The target is RimM from Chromobacterium violaceum, a maturation factor that helps assemble the small ribosomal subunit. The site spans strands with exposed nonpolar side chains, a short helical stretch and neighboring loops rich in aromatic and acidic residues.

Target sequence: MRDEDLVVMGFVRGAFGIKGWVKIHADTEYADGLFDYPTWWLGKNGSWKPYAFENGAVQPKALAAKLEGVDDRDAAEALRGTQIAIPRSELPEAGDGEYYWADLIGLSVVNQQGETLGKVDSLLETGANDVLVVKGGDGQQRLIPFVDQYVLEVVPAEGRILVDWGLDY

Starting minibinder, 85 residues: NEYAEIIDDFFDSIENPSPFEKEIIKALKEPLEIGIEMGDEKVKKLIEEIKDYKNFSPEQRKEAYQLLFLLALQYIPQDIRSRIQ

Folding the sequences together gives this model.
Amino acid sequence: MRDEDLVVMGFVRGAFGIKGWVKIHADTEYADGLFDYPTWWLGKNGSWKPYAFENGAVQPKALAAKLEGVDDRDAAEALRGTQIAIPRSELPEAGDGEYYWADLIGLSVVNQQGETLGKVDSLLETGANDVLVVKGGDGQQRLIPFVDQYVLEVVPAEGRILVDWGLDY
Amino acid sequence: NEYAEIIDDFFDSIENPSPFEKEIIKALKEPLEIGIEMGDEKVKKLIEEIKDYKNFSPEQRKEAYQLLFLLALQYIPQDIRSRIQ
Repeated sequence: MRDEDLVVMGFVRGAFGIKGWVKIHADTEYADGLFDYPTWWLGKNGSWKPYAFENGAVQPKALAAKLEGVDDRDAAEALRGTQIAIPRSELPEAGDGEYYWADLIGLSVVNQQGETLGKVDSLLETGANDVLVVKGGDGQQRLIPFVDQYVLEVVPAEGRILVDWGLDY
Repeated sequence: NEYAEIIDDFFDSIENPSPFEKEIIKALKEPLEIGIEMGDEKVKKLIEEIKDYKNFSPEQRKEAYQLLFLLALQYIPQDIRSRIQ
């Protein structure tokens, strides 16, 4: 399975108990959403291995999951630090004006003057706004709020985002 | 925990952050804590180095912040959705 075909949904935080359950971190808005996917791809450094999802539990400050073949604490602990991903094709379609972060990462960010500010490296969720982390060609970073005041057009098919943002901002 | 306190102390030492910069700093804390819990040696090593942040030059403080920022980004899920408001 190629890296670009997978969307990172969460991370294994370590063992949960002694019977092979793992503690995971995932988007809390959809705390049990990851539990809908029968195959989880676990990986580190681009090397992915499929695991069958067997059972999940929602805890007050964590999610726990049981994966087939992971049956004791040592096996579960060996998964600490791995990413949990599913194929992009299995994600539901985003709504109008709504974009998965996985679909924004790698897009070229250009301003109204035709200047390239960089590519989207990641996003951050803040209390006020989501924020594009844009990395320029020489390693400069720009933080652009993901709001219609600054983000004028998102065109994933053309690999670009048009912004009202200056090179010297 | 001890690492969380060190991160808080370092971020609190940033002079005159804008409201936007304050929100960014808040957003970095949880990913960094997850990296520590997951046993990320690069995160742990950097936090150990910033215990001594009061002796950093301005360039060293900026570099430390940038490294923490980059390390934090590795611990953010990608299935999150955003809507332009």

Every structure and every effect on binding described here is computed, not measured. Each design is made from, and compared with, the best one so far, called the reference.

Problem: What would you expect Glu23Tyr/Ile34His to do to the strength of binding?

Solution: It is predicted to weaken it greatly. In the binder's second helix, Glu23 rests against target Thr126 and hydrogen bonds to the backbone of target Gly127, while Ile34 meets target His25. The variant cannot be placed reliably, so its contacts are unknown, and neither replacement can be blamed alone. The starting design remains the reference.

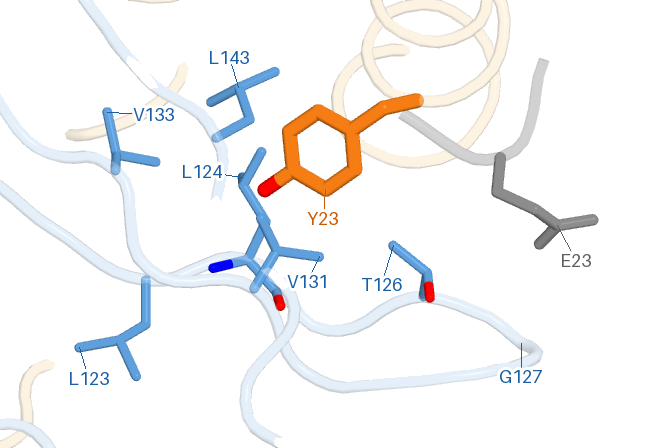
Glu23Tyr is overlaid on the reference pose near target Thr126 and Gly127, with the old side chain gray, the new one orange and target residues blue. These views use one predicted model apiece and draw its polar contacts as dashes; a bond that most other predictions lack is treated as absent in the text.

Problem: With Ile84Lys, would the binder hold the target more firmly?

Solution: No, far less firmly, according to the prediction. Ile84, in the binder's tail, lies against target Tyr99, Phe146, Val147 and Asp148 and bonds backbone to backbone with target Gly97. No dependable pose emerges with lysine, whose charge probably suits this largely nonpolar patch poorly, despite the nearby aspartate.

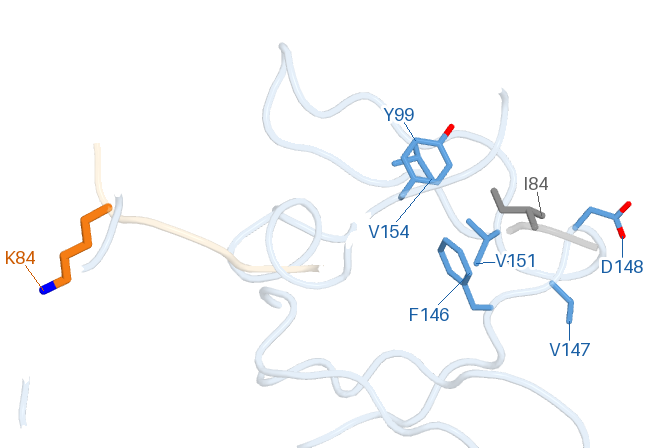
Ile84Lys is overlaid on the reference pose beside target Tyr99, Phe146, Val147 and Asp148.

Problem: How does Gln74Tyr fare against the target compared with the reference?

Solution: It fares far worse in the model. Gln74, in the binder's fourth helix, only grazes target Phe11 and Gln83, and the variant's placement is uncertain. Such faint contacts do not explain the loss.

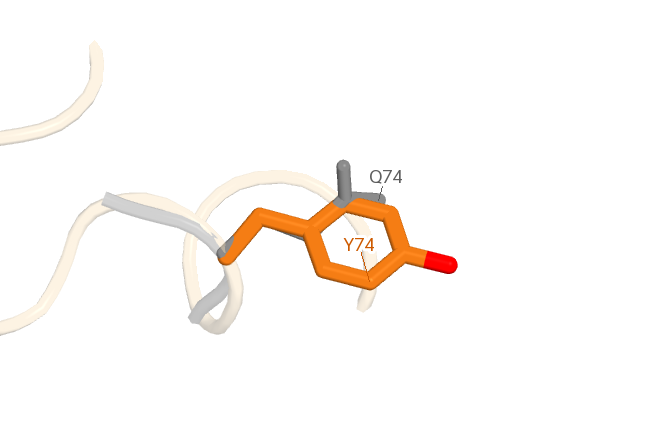
Gln74Tyr is overlaid on the reference pose, with no target residue close enough to draw.

Problem: What does Glu30His do to binding?

Solution: It sharply weakens predicted binding. Glu30, in the binder's second helix, just brushes target His25, and the histidine variant has no trustworthy pose. A negative charge is removed, but the contacts leave the cause open.

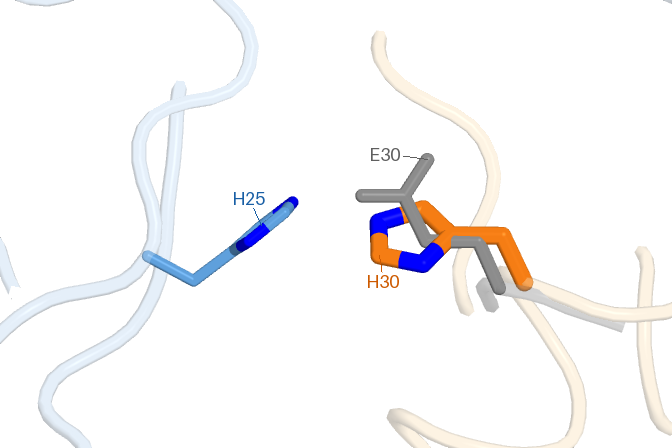
Glu30His is shown beside target His25.

Problem: What's the binding outcome of Ile24Glu?

Solution: A large computed reduction. Ile24, in the binder's second helix, nestles against target Leu124 and Leu143. The variant finds no clear placement, plausibly because a carboxylate among leucines would give up water without gaining a polar partner.

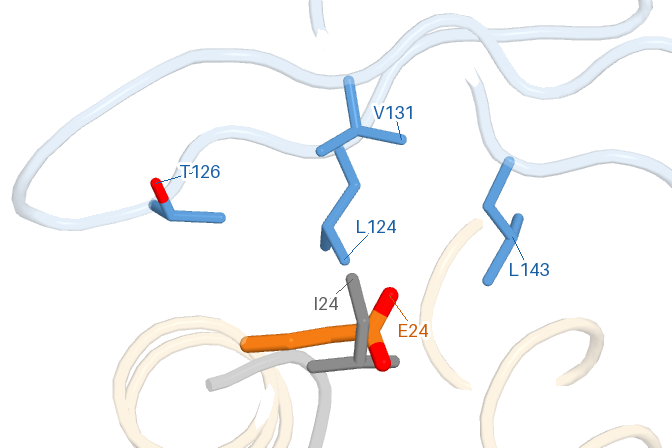
Ile24Glu is shown with target Leu124, Val131 and Leu143.

Problem: Is Pro77Ile a gain or a loss for binding?

Solution: Seemingly a heavy loss, as modelled. Pro77 sits near the start of the binder's tail and touches target Phe11. Isoleucine is also nonpolar, yet yields no reliable complex, which suggests that proline's restriction of the backbone helps direct the tail.

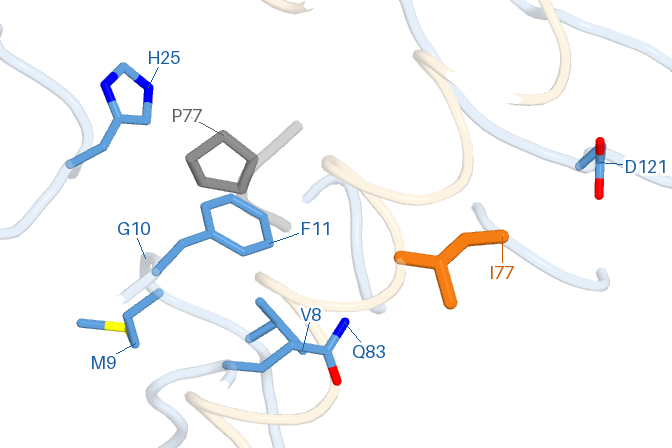
Pro77Ile is overlaid on the reference pose near target Met9, Phe11 and His25.

Problem: What effect, if any, would you expect from Leu73Ser/Ser82Trp?

Solution: Much weaker predicted binding. Leu73, in the binder's fourth helix, covers target Ser122, Leu124 and Val133. In the tail, Ser82 pairs with the backbone of target Tyr99, hydrogen bonds to target Trp101 and Asp130, and touches target Phe146. The variant's pose is unresolved. Lost nonpolar contact in the helix, crowding in the tail or both could be responsible.

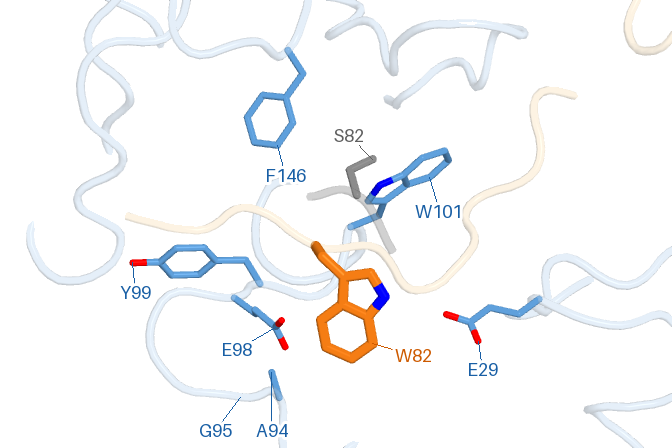
Ser82Trp is shown among target Tyr99, Trp101 and Phe146.

Problem: Would Pro77Met give the binder a firmer hold?

Solution: No, the modelled hold is far looser. Binder Pro77 contacts target Phe11, but where methionine would lie is unclear. A flexible side chain serves no better than branched isoleucine, again pointing to the shape proline gives the backbone.

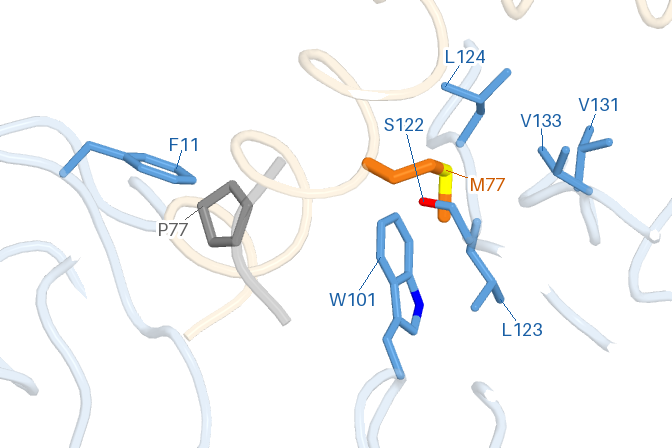
Pro77Met is overlaid on the reference pose near target Phe11, Trp101 and Leu124.

Problem: How does Glu23Leu compare with the reference?

Solution: It is predicted to fare far worse, and has no settled pose. Leucine might still touch target Thr126, but its side chain cannot reproduce the hydrogen bond from binder Glu23 to the backbone of target Gly127. Together with the earlier tyrosine design, this suggests that the target loop prefers a well-placed carboxylate.

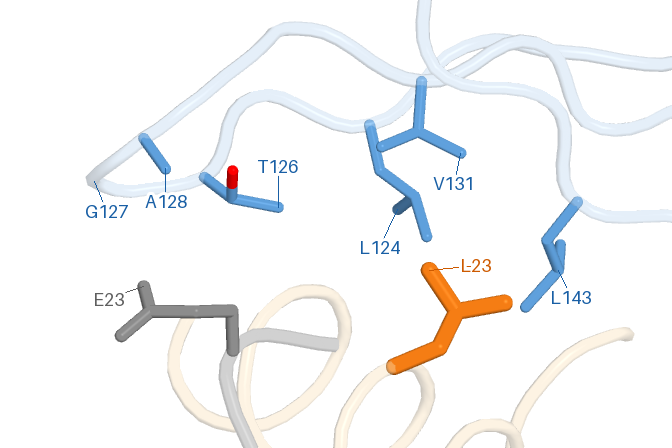
Glu23Leu is overlaid on the reference pose beside target Thr126, Gly127 and Ala128.

Problem: What does Gln78Gly do to binding?

Solution: It greatly weakens computed binding. Gln78, in the binder's tail, hydrogen bonds with the backbone at target Val8 and Ala102 and leans on target Ile105. The variant cannot be positioned with confidence. Glycine removes the side chain and frees the backbone, probably making the tail harder to hold in place.

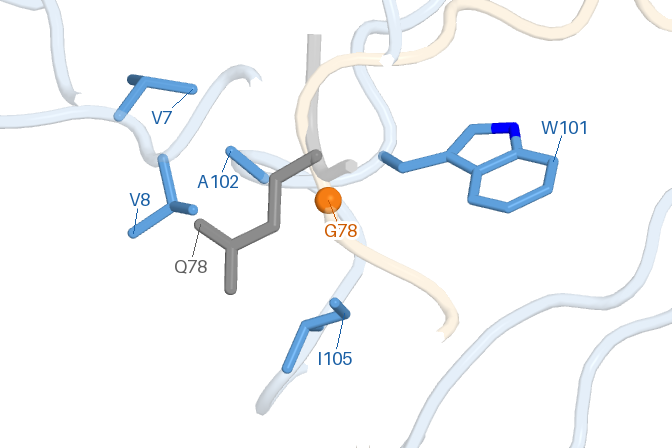
Gln78Gly is shown with target Val8, Ala102 and Ile105.

Problem: What's the outcome of Ser82Met?

Solution: A steep reduction in predicted binding, with no reliable pose. Methionine lacks the hydroxyl that lets binder Ser82 bond to target Trp101 and Asp130, and it needs more room. This replacement comes alone, strengthening the inference that the position calls for a small polar side chain.

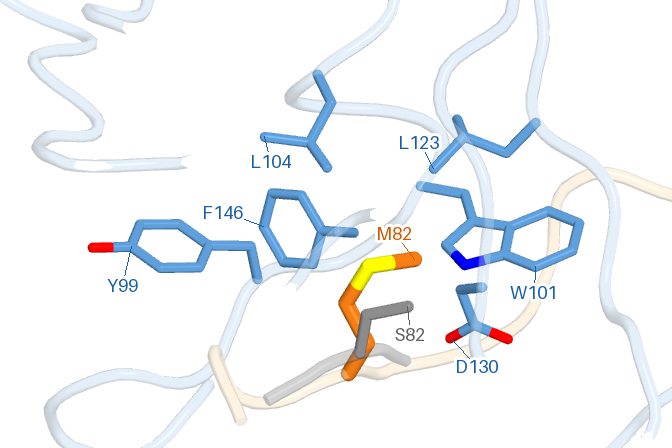
Ser82Met is shown among target Tyr99, Trp101, Asp130 and Phe146.

Problem: Would you call Asp79Tyr/Ile84Pro a gain or a loss?

Solution: A predicted gain, and this design becomes the reference. In the binder's tail, Asp79 touches target Met9 but lies near the like charge of target Asp27. Tyr79 keeps the methionine contact, reaches target Thr28 and presumably relieves the repulsion. Binder Pro84 stays against target Phe146, Val147 and Asp148, but gives up the contact with target Tyr99 and, having no amide hydrogen, the backbone bond to target Gly97.

Elsewhere, binder Ala27, Glu37 and Met38 gain contact with target Leu124, Phe11 and Gln83, respectively. Binder Pro77 leaves target Phe11, and binder Gln78 loses its backbone pairing with target Val8 and its contact with target Ile105. Neither replacement is tested alone, so the credit belongs to the pair.

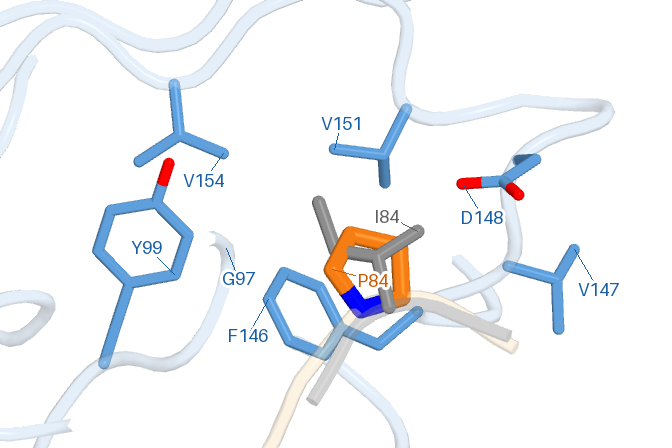
Ile84Pro is shown beside target Gly97, Phe146, Val147 and Asp148.

Problem: What would you expect Leu28His to do to binding strength?

Solution: The model has it falling sharply. Leu28, in the binder's second helix, only skims target Leu124, and the variant has no convincing placement. That light contact explains little, though a polar ring might disturb the nonpolar patch or the binder's own packing.

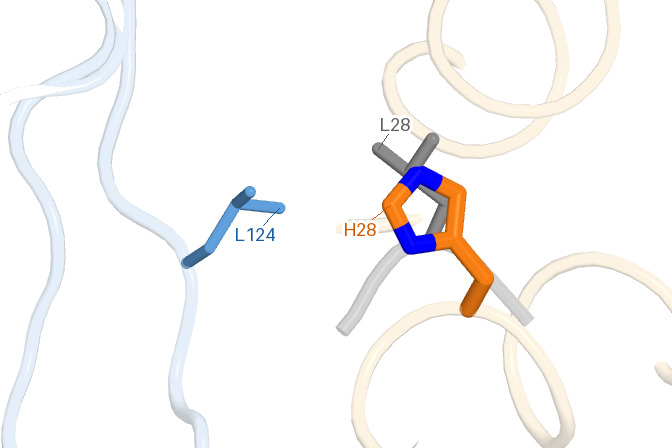
Leu28His is shown next to target Leu124.

Problem: Would the binder grip more firmly with Met38Tyr?

Solution: No, its predicted grip is much weaker. Met38, in the binder's second helix, lies against target Phe11 and Gln83. Tyrosine keeps the former and trades the latter for target Gly81, adding a hydrogen bond to its backbone, while binder Glu37 loses touch with target Phe11. The rigid ring may fit less well than methionine, but these shifts do not clearly explain so large a drop.

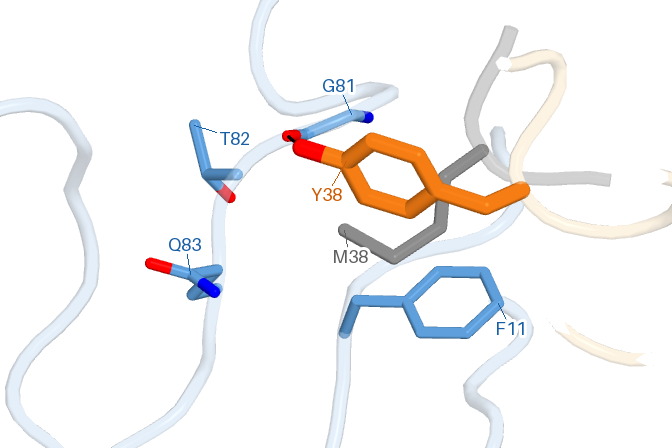
Met38Tyr is shown with target Phe11, Gly81 and Gln83.

Problem: How does Arg81Tyr/Arg83Tyr fare beside the reference?

Solution: Far worse, by computation. In the binder's tail, Tyr81 still meets target Glu98 and Tyr100, and Tyr83 still meets target Glu98. However, the hydrogen bond from binder Arg83 to the backbone of target Asp96 disappears, as does the backbone pairing of binder Gln85 with target Phe146, although binder Ser82 gains contact with target Asp130. Removing positive charge beside an acidic loop probably hurts, but the share of each replacement is unknown.

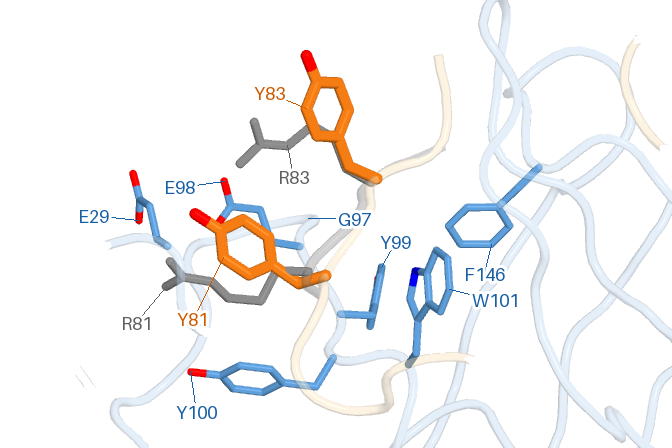
Arg81Tyr/Arg83Tyr is shown along target Gly97, Glu98, Tyr99 and Tyr100.

Problem: What does Pro19Glu do to binding?

Solution: It strengthens predicted binding and is carried into the reference. Neither residue at this position in the binder's second helix keeps steady contact with the target, though binder Leu73 gains contact with target Leu124. The effect seems indirect, perhaps through helix geometry or overall charge.

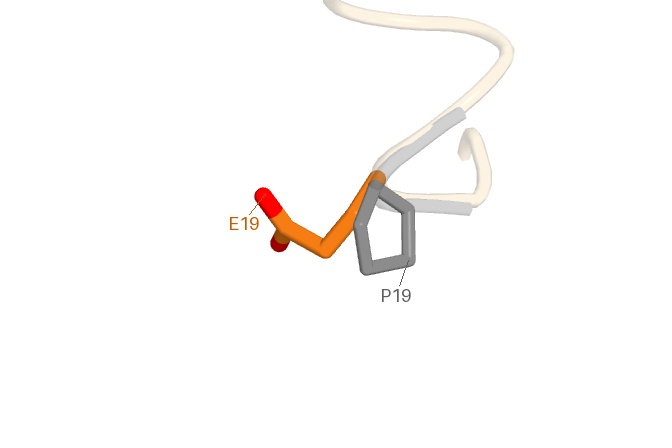
Pro19Glu is shown with no target residue near enough to draw.

Problem: What's the binding outcome of Pro77Tyr/Ser82Asn?

Solution: A large predicted reduction. In the reference, binder Pro77 now touches target Asp27, while binder Ser82 retains its hydrogen bonds with target Tyr99, Trp101 and Asp130. The variant's placement is uncertain. The result fits the apparent preferences for proline and serine in the tail, but cannot show whether asparagine alone would be tolerated.

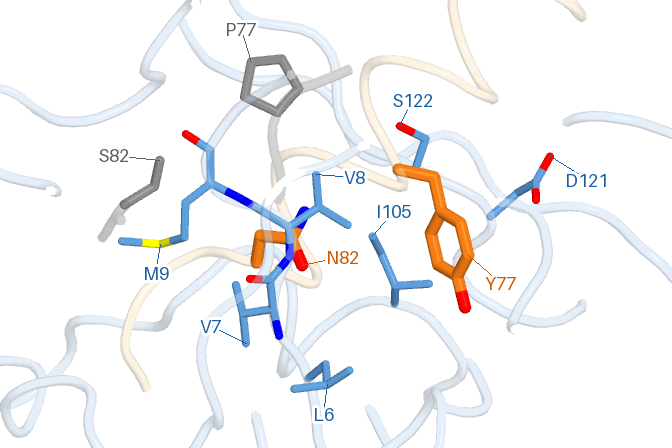
Pro77Tyr/Ser82Asn is overlaid on the reference pose, with target Val8, Met9, Ile105 and Asp121 drawn.

Problem: In your view, is Leu70Asp a gain or a loss?

Solution: A gain in modelled binding, making this design the reference. Leu70, in the binder's fourth helix, scarcely reaches target Gln141, whereas aspartate forms a salt bridge with target Lys135. Binder Gln78 also regains contact with target Ile105 and loses its hydrogen bond to the backbone of target Val8. The benefit probably comes from exchanging an underused nonpolar side chain for a complementary charge.

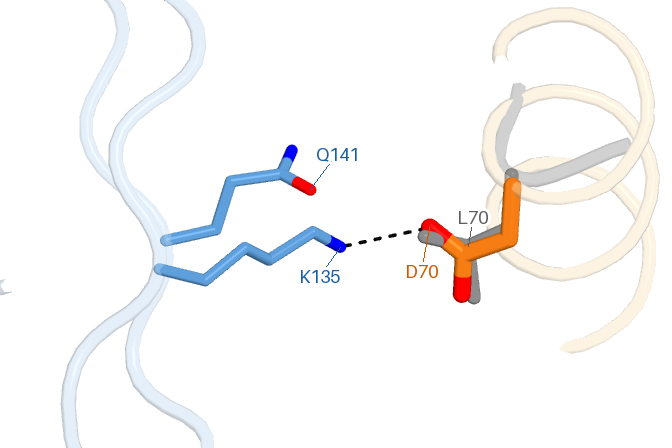
Leu70Asp is shown beside target Lys135 and Gln141.

The best design overall carries Pro19Glu/Leu70Asp/Asp79Tyr/Ile84Pro. It is predicted to bind far better than the start, and its interface is modelled with confidence.

Final sequence: NEYAEIIDDFFDSIENPSEFEKEIIKALKEPLEIGIEMGDEKVKKLIEEIKDYKNFSPEQRKEAYQLLFDLALQYIPQYIRSRPQ

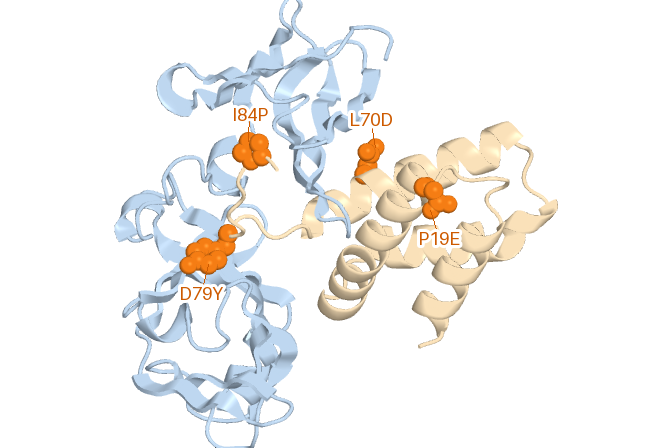
The whole final complex shows the target in pale blue and the binder in pale orange, with the side chains of Pro19Glu/Leu70Asp/Asp79Tyr/Ile84Pro as orange spheres.

For this target, the predictions favor a nonpolar helical face combined with an extended tail. Binder Phe20, Ile24, Ala27, Leu28, Phe69 and Leu73 cover the patch formed by target Leu124, Val131, Val133 and Leu143, while binder Ile34 and a flexible Met38 meet target Phe11. Around them, acidic side chains find specific partners: binder Glu23 at the backbone of target Gly127, binder Glu37 at target Arg13 and binder Asp70 at target Lys135. Away from the contacts, glutamate is favored over proline at binder position 19.

In the tail, the predictions favor backbone pairing with target Tyr99, Trp101, Ala102 and Phe146. The binder side chains that go with it are a rigid Pro77, Gln78, a small hydrogen-bonding Ser82, arginines at 81 and 83 beside the target's acidic loop, and Tyr79 together with Pro84. They disfavor charge on the nonpolar patches, larger residues at binder positions 77 and 82, glycine at 78, and tyrosine at 38 or in place of both arginines. They also disfavor histidine at binder positions 28 and 30 and tyrosine at 74, so a residue that hardly touches the target is not necessarily free to change.